Engineer: The target is a Myxococcales bacterium protein containing an archaeal/bacterial peptidase C-terminal domain: MKLITRLLASPLLALLAALPGCTSSTRADSKTSANVEPAPAKSSRTEPIWLRCTEGFKPTGLLDNDIKRLARACAESLNMGPITPVHKATQSEKQPADVYTFYVPRAGDCFRVVSIGDSHIEDLDLLLRTPEGEVVAGDLTHDKFPVLPPYGPLCIDEPGMYFLEVSVFSGSGHYAVQVWGGEPAGPVPVPR

The starting minibinder, 63 residues long, is: MKSYEMYYYDEETKEFEMVAEGTIPLPAEDLPLEERLKILADFVEKLIEELGVNDGYVFVRLR

Backbone model:
Amino acid sequence: MKLITRLLASPLLALLAALPGCTSSTRADSKTSANVEPAPAKSSRTEPIWLRCTEGFKPTGLLDNDIKRLARACAESLNMGPITPVHKATQSEKQPADVYTFYVPRAGDCFRVVSIGDSHIEDLDLLLRTPEGEVVAGDLTHDKFPVLPPYGPLCIDEPGMYFLEVSVFSGSGHYAVQVWGGEPAGPVPVPR
Amino acid sequence: MKSYEMYYYDEETKEFEMVAEGTIPLPAEDLPLEERLKILADFVEKLIEELGVNDGYVFVRLR
Repeated sequence: MKLITRLLASPLLALLAALPGCTSSTRADSKTSANVEPAPAKSSRTEPIWLRCTEGFKPTGLLDNDIKRLARACAESLNMGPITPVHKATQSEKQPADVYTFYVPRAGDCFRVVSIGDSHIEDLDLLLRTPEGEVVAGDLTHDKFPVLPPYGPLCIDEPGMYFLEVSVFSGSGHYAVQVWGGEPAGPVPVPR
Repeated sequence: MKSYEMYYYDEETKEFEMVAEGTIPLPAEDLPLEERLKILADFVEKLIEELGVNDGYVFVRLR
């Protein structure tokens, strides 16, 4: 009579105790500057590359006026056009993010998202995700006028669906958001 | 169920057109984020193909 050999399921060691993840909480040092070039090619007689287009921006609380001014500084200055309407909504720090979808029809197009909160919003955040949930861009600065990406436009290599998340980290009020885009520009024009 | 509005951007005229509206069943909130995003992406992509607007930018808002 032949003996039936039982396969032992070798429990591989669950060596999770080392927890490399807990030591890699270097997240605190991560300034969200991963999207753009490291050190800029400086141009001292023009706008410094390190300055965000939002530098010195002063919101009035009038969303339609504020988002136009922000878009002029951050998107129109790059020869981009609006590719979505201005969308206005209500959000609070106690609500899950608002999720918008947009479809990118072709590779190589570049985008920038502008947004602004009213006087009751202190901190507004933007994230852009793939359908797989990967964050491809964000602006998590402590202000109510985030621009995604903060240091320049995002040029997308893969057409398809993308998800824009808008959340309030602090405050509760109305916000406006708009996506700007177009063909990849040549050298970025310096605002006059 | 959520209401949705789908906008197509006509790059030649620089105008937005609402090409669809209706309701969409939201994925269960207890699903992982990635699974919920895939469900929404599949629905929206199907609408884009049925409407023949995959040659331009499409924006969808949920209410």

Where does it sit?

Analyst: Its third strand pairs with the target's T101 and Y103. Its helix covers target P131, M161 and F163, while its first two strands meet the target's P82–P85 loop. All structures and outcomes here are computer predictions, with no binding measured.

Engineer: Would K38W+A41W hurt the binder's grip?

Analyst: Yes, predicted binding weakens. On the helix, K38 grazes target P131, whereas W38 finds no steady partner. A41 nestles against target P131, M161 and F163; W41 loses F163, and neighbouring helix contacts disappear. The bulky rings may prevent close seating.

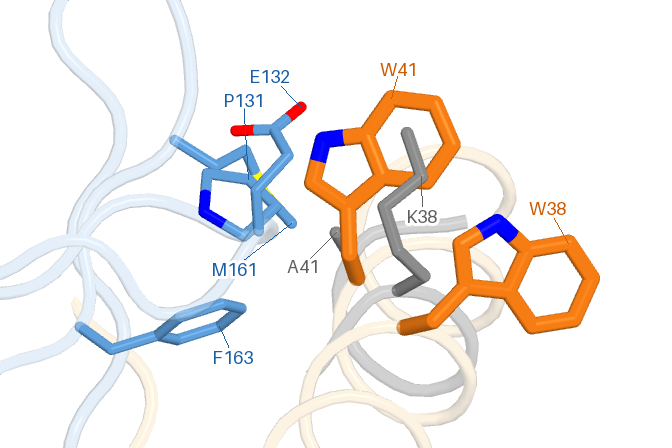
A41W+K38W near target P131, M161 and F163, with old side chains gray, new ones orange and target residues blue. Each close-up shows one of several predicted models, with close polar atoms joined by dashes; only those that persist from model to model count as bonds in the text.

Engineer: How does F16L+L37W compare with the current lead, still the starting design?

Analyst: It probably underperforms badly, with no reliable pose. F16, on the second strand, normally covers target P82–P85, and helix residue L37 meets target P131 and F163. Lost aromatic surface or crowding could be responsible.

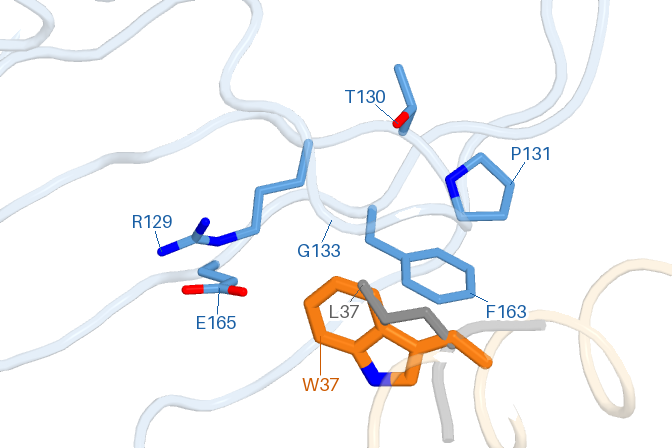
L37W near target R129, P131 and F163.

Engineer: Is L33A+A41I worse at binding?

Analyst: Yes, it is predicted to be worse. Shortening helix residue L33 removes its contact with target R129. I41 keeps target P131 and F163 but loses M161, and the binder shifts, again suggesting limited room at 41.

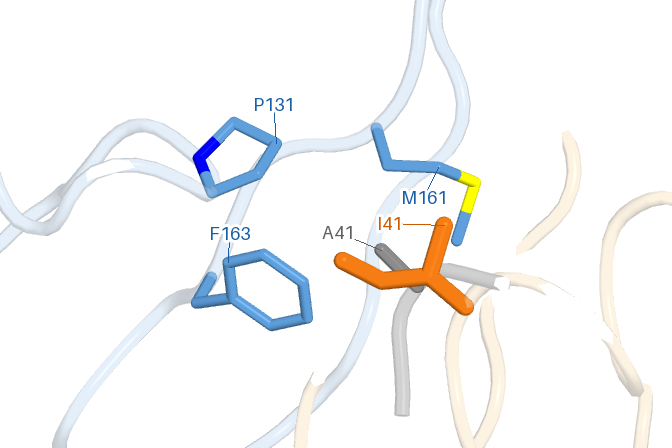
A41I beside target P131, M161 and F163.

Engineer: Would A41D+V44Y+Y57F leave binding unaffected?

Analyst: No, predicted binding drops sharply, and the placement is uncertain. D41 brings charge to a hydrophobic patch, and Y44 enlarges a valine touching target M161. On the third strand, F57 lacks the hydroxyl for Y57's hydrogen bond to target D109. Their effects can't be separated.

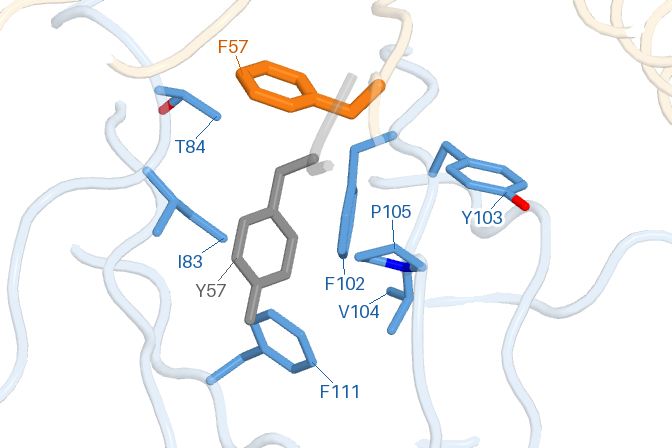
Y57F, overlaid on the earlier pose, near target I83, P105 and F111.

Engineer: Does Y7W+Y57I retain, exceed or fall short of the current lead's binding?

Analyst: It exceeds it in the model and becomes the current lead. On the first strand, Y7 has no steady contact, but W7 reaches target P85, and indole packs well against proline. I57 keeps target I83 and P105 while losing D109 and F111, so the D109 hydrogen bond looks dispensable.

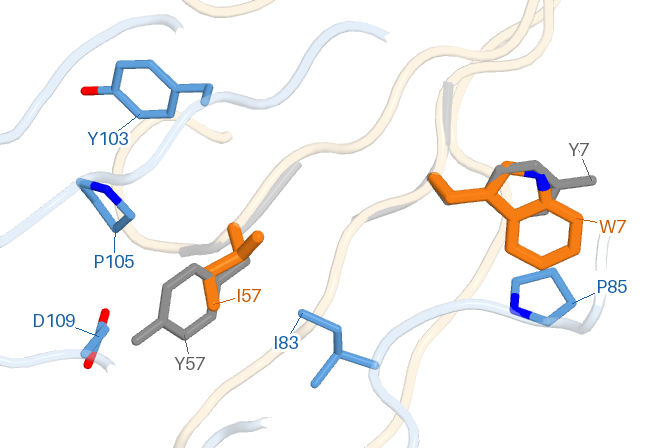
Y57I+Y7W near target I83, P85 and P105, with the old binder overlaid on the new pose.

Engineer: Would F16L+L37V loosen the grip?

Analyst: Yes, greatly, by prediction. L16 loses target P82 and V37 loses target P131, while the binder's L33, E34 and L40 also lose contacts. The smaller side chains apparently underfill both patches.

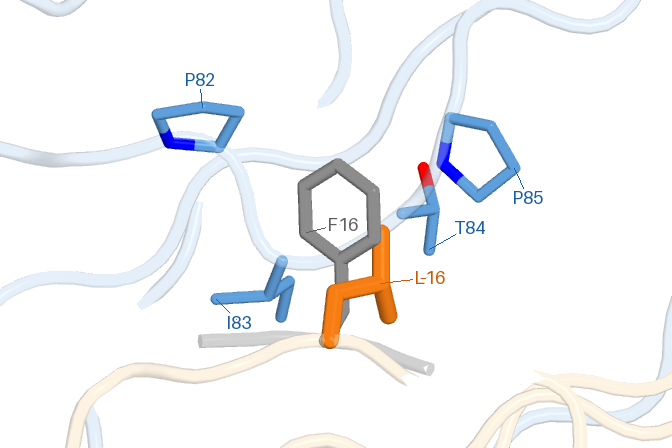
F16L against target P82, I83, T84 and P85.

Engineer: How does W7I+V53W+G56I measure up?

Analyst: It probably does far worse, and no convincing complex forms. W7I removes the ring lying on target P85. In the loop before the third strand, V53 has no steady contact and G56 skims target Y103 and P105; bulkier residues might distort that turn.

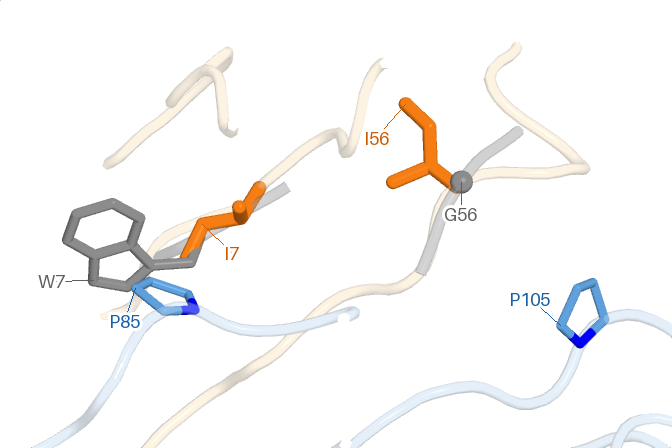
G56I+W7I near target P85 and P105.

Engineer: Is V19P+N54L a poorer binder than the current lead?

Analyst: Yes, far poorer in the prediction, with no dependable pose. V19 makes no steady target contact, but proline could disrupt its strand. Loop residue N54 brushes target Y103 and P105, and leucine can't supply its side-chain hydrogen bonding.

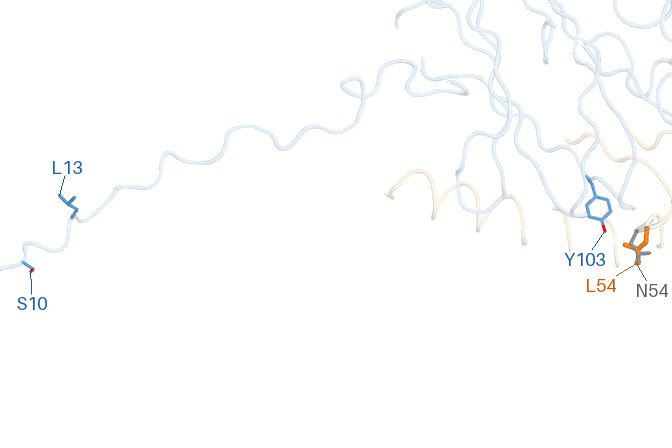
N54L near target S10, L13 and Y103.

Engineer: Is it true that D10W+V19P+D55E leaves binding unchanged?

Analyst: No, modelled binding falls steeply and the pose is unresolved. D10, on the first strand, has no steady target partner. Loop residue D55 bonds to target R106 through the backbone, and glutamate keeps its charge. The recurring V19P is a suspect, though never isolated.

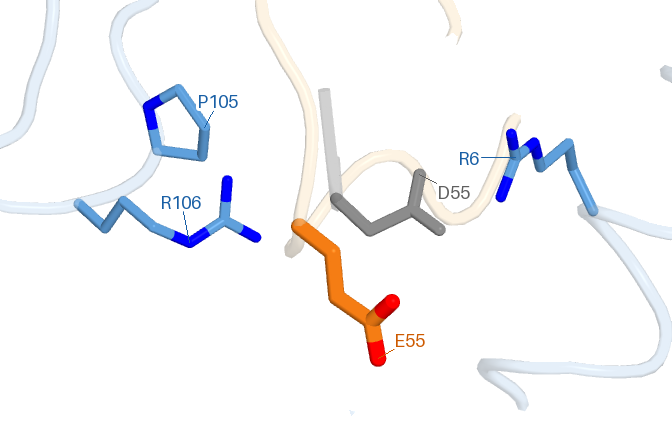
D55E, overlaid on the earlier pose, near target P105 and R106.

Engineer: Does E11T+F16W match, beat or trail the current lead?

Analyst: It is predicted to trail far behind, without a trustworthy pose. Loop residue E11 forms a salt bridge with target R106, despite nearby target D109's like charge. Threonine can't do that, and W16 may fit the target's P82–P85 loop poorly.

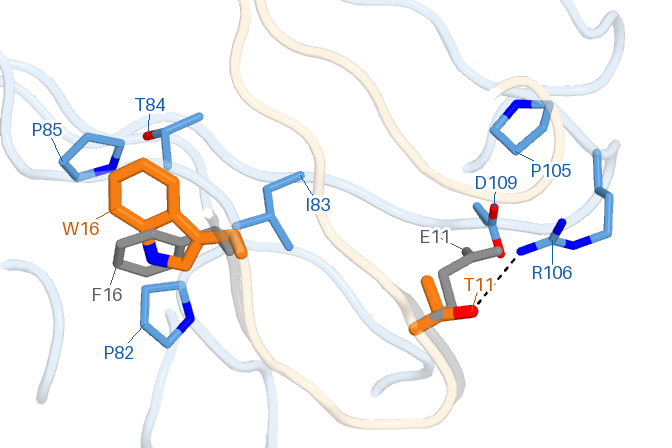
F16W+E11T near target P82–P85, R106 and D109.

Engineer: Would E34K+N54L hurt binding?

Analyst: Yes, severely in the model, leaving no clear placement. Helix residue E34 lies against target E132, so lysine might seem complementary. The contacts don't explain this result, though N54L features in another large drop.

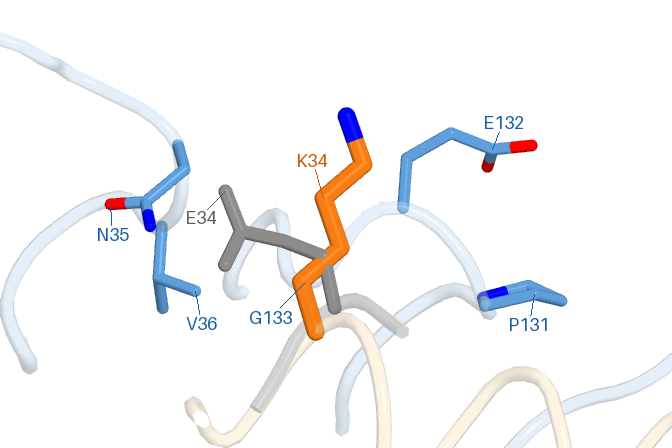
E34K near target V36, E132 and G133.

Engineer: How do you rate E50P+I57L?

Analyst: It probably underperforms by a wide margin, with no settled pose. E50 has no steady target contact, but proline may break the helix. L57 changes the branching of a side chain resting on target I83 and P105.

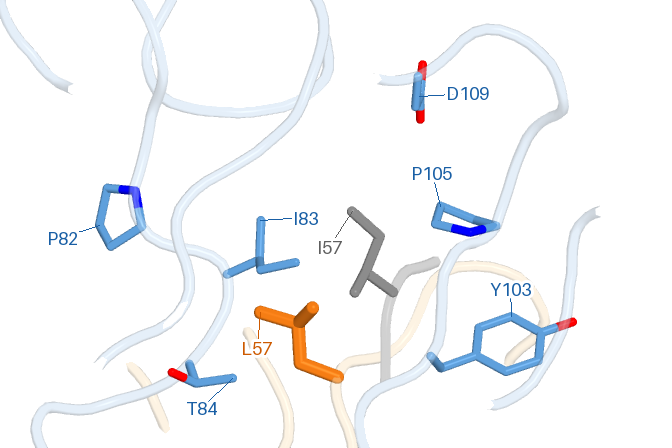
I57L near target I83, P105 and D109.

Engineer: Is E17R+E45D worse than the current lead?

Analyst: Yes, it is predicted to be much worse, with its position undetermined. E17R reverses a second-strand charge that has no steady target partner. E45 leans on target M161; aspartate brings the charge nearer the backbone and suits helices less, which may contribute.

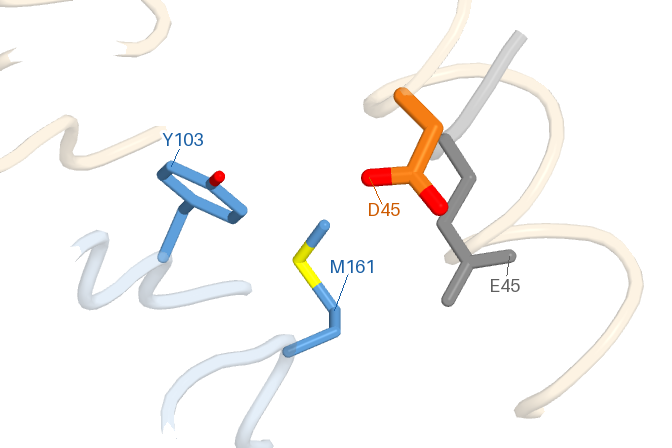
E45D near target Y103 and M161.

Engineer: Would binding stay the same with E45A+F59Y?

Analyst: No, predicted binding rises, making this the current lead. A45 only grazes target M161, but alanine favors helices and removes charge beside that hydrophobic residue. On the third strand, Y59 keeps F59's contacts with target T84, Y100 and F102, loses V179 and gains a hydrogen bond to H87. Either swap could help.

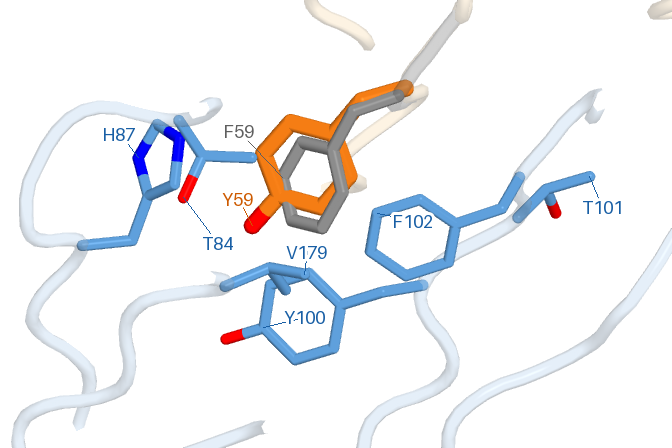
F59Y among target T84, H87, Y100 and F102.

Engineer: Does F16P+D55N+G56N keep, surpass or fall short of that binding?

Analyst: It falls short in the prediction. P16 loses target P82 and is ill suited to a strand. N55 preserves the backbone bond to target R106, and N56 still only skims the target. The binder's L40 also leaves target F163.

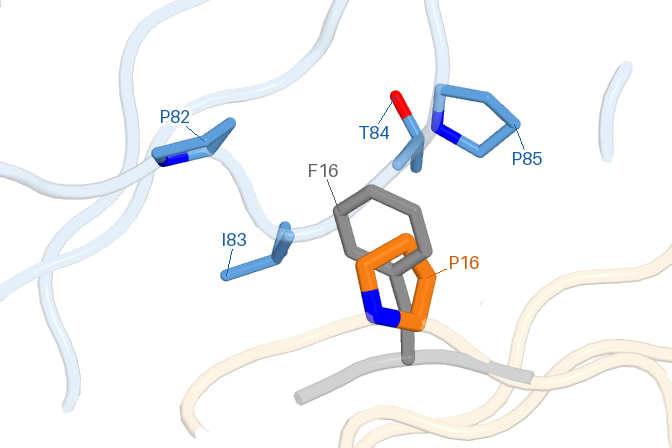
F16P beside target P82, I83, T84 and P85.

Engineer: Would L31I+E34M+R36K weaken the grip?

Analyst: No, it is expected to improve it, and this becomes the current lead. Loop position 31 has no steady contact either way. M34 keeps target E132 and adds V36 and G133, plausibly helped by shedding a like charge. On the helix, K36 reaches target V99, where R36 has no steady partner. Binder L40 gains V99 too, although L37 loses target P131.

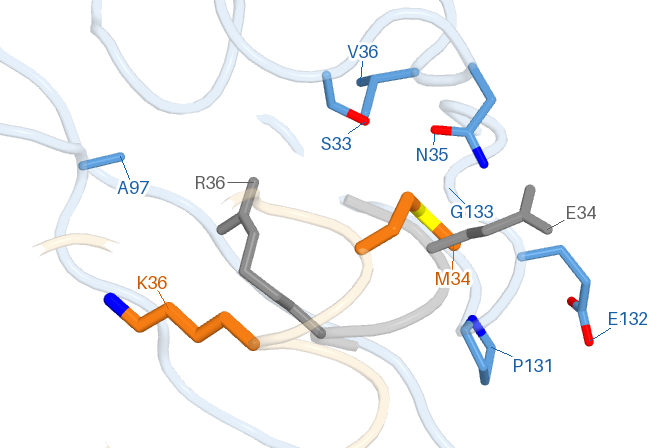
E34M+R36K near target V36, E132 and G133.

Engineer: How does L33P+A41T+V60I compare?

Analyst: It probably does far worse, and it docks differently. P33 loses L33's packing on target V36, R129 and E165, while T41 loses A41's light touch on M161 and F163. V60 pairs with target T101, but I60 pairs with target P153 and C155 instead. Proline may disturb the helix, though no swap is isolated.

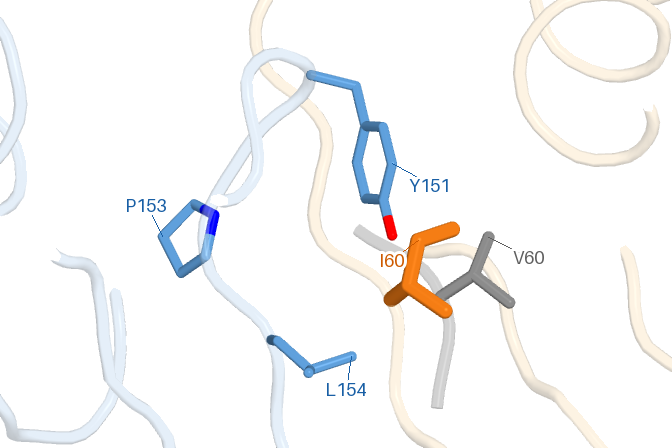
V60I near target Y151, P153 and L154, with the old binder overlaid on the new pose.

Engineer: Which design is best overall?

Analyst: The one carrying Y7W+L31I+E34M+R36K+E45A+Y57I+F59Y. It has a confident modelled interface and is predicted to bind far better than the start: MKSYEMWYYDEETKEFEMVAEGTIPLPAEDIPLMEKLKILADFVAKLIEELGVNDGIVYVRLR

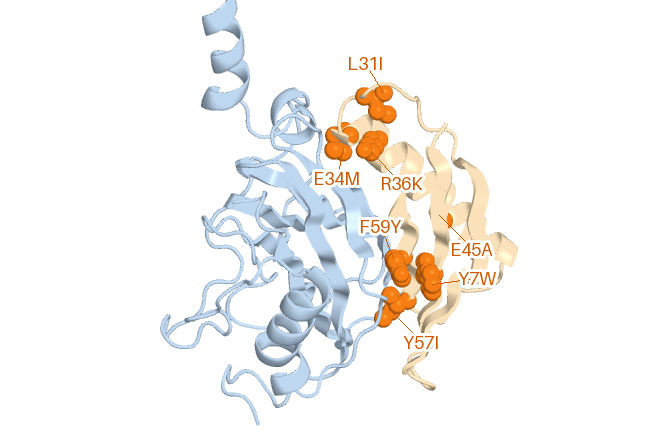
The final complex, with the target pale blue, the binder pale orange and changed side chains as orange spheres.

Engineer: What does this target want from a binder?

Analyst: The predictions favor a strand whose V58 and V60 pair with target Y103 and T101. Alongside them, I57 packs on target I83 and F111, and Y59 on T84, P85 and F102, although its H87 hydrogen bond doesn't persist. The target's P82–P85 loop suits the aromatic W7, Y9 and F16. The binder's E11 and R61 supply polar contacts to target R106 and H87.

On the helix, they favor medium-sized hydrophobic side chains: L33 against target R129, M34 by E132, L37 and L40 on F163, V44 on M161 and I48 on Y103. Alanine suits 41 and 45.

They disfavor bulk or charge at 41, replacing F16 or L37, prolines in strands or the helix, and large hydrophobic residues in the 53–56 loop. Because every design combines swaps, each individual preference remains an inference.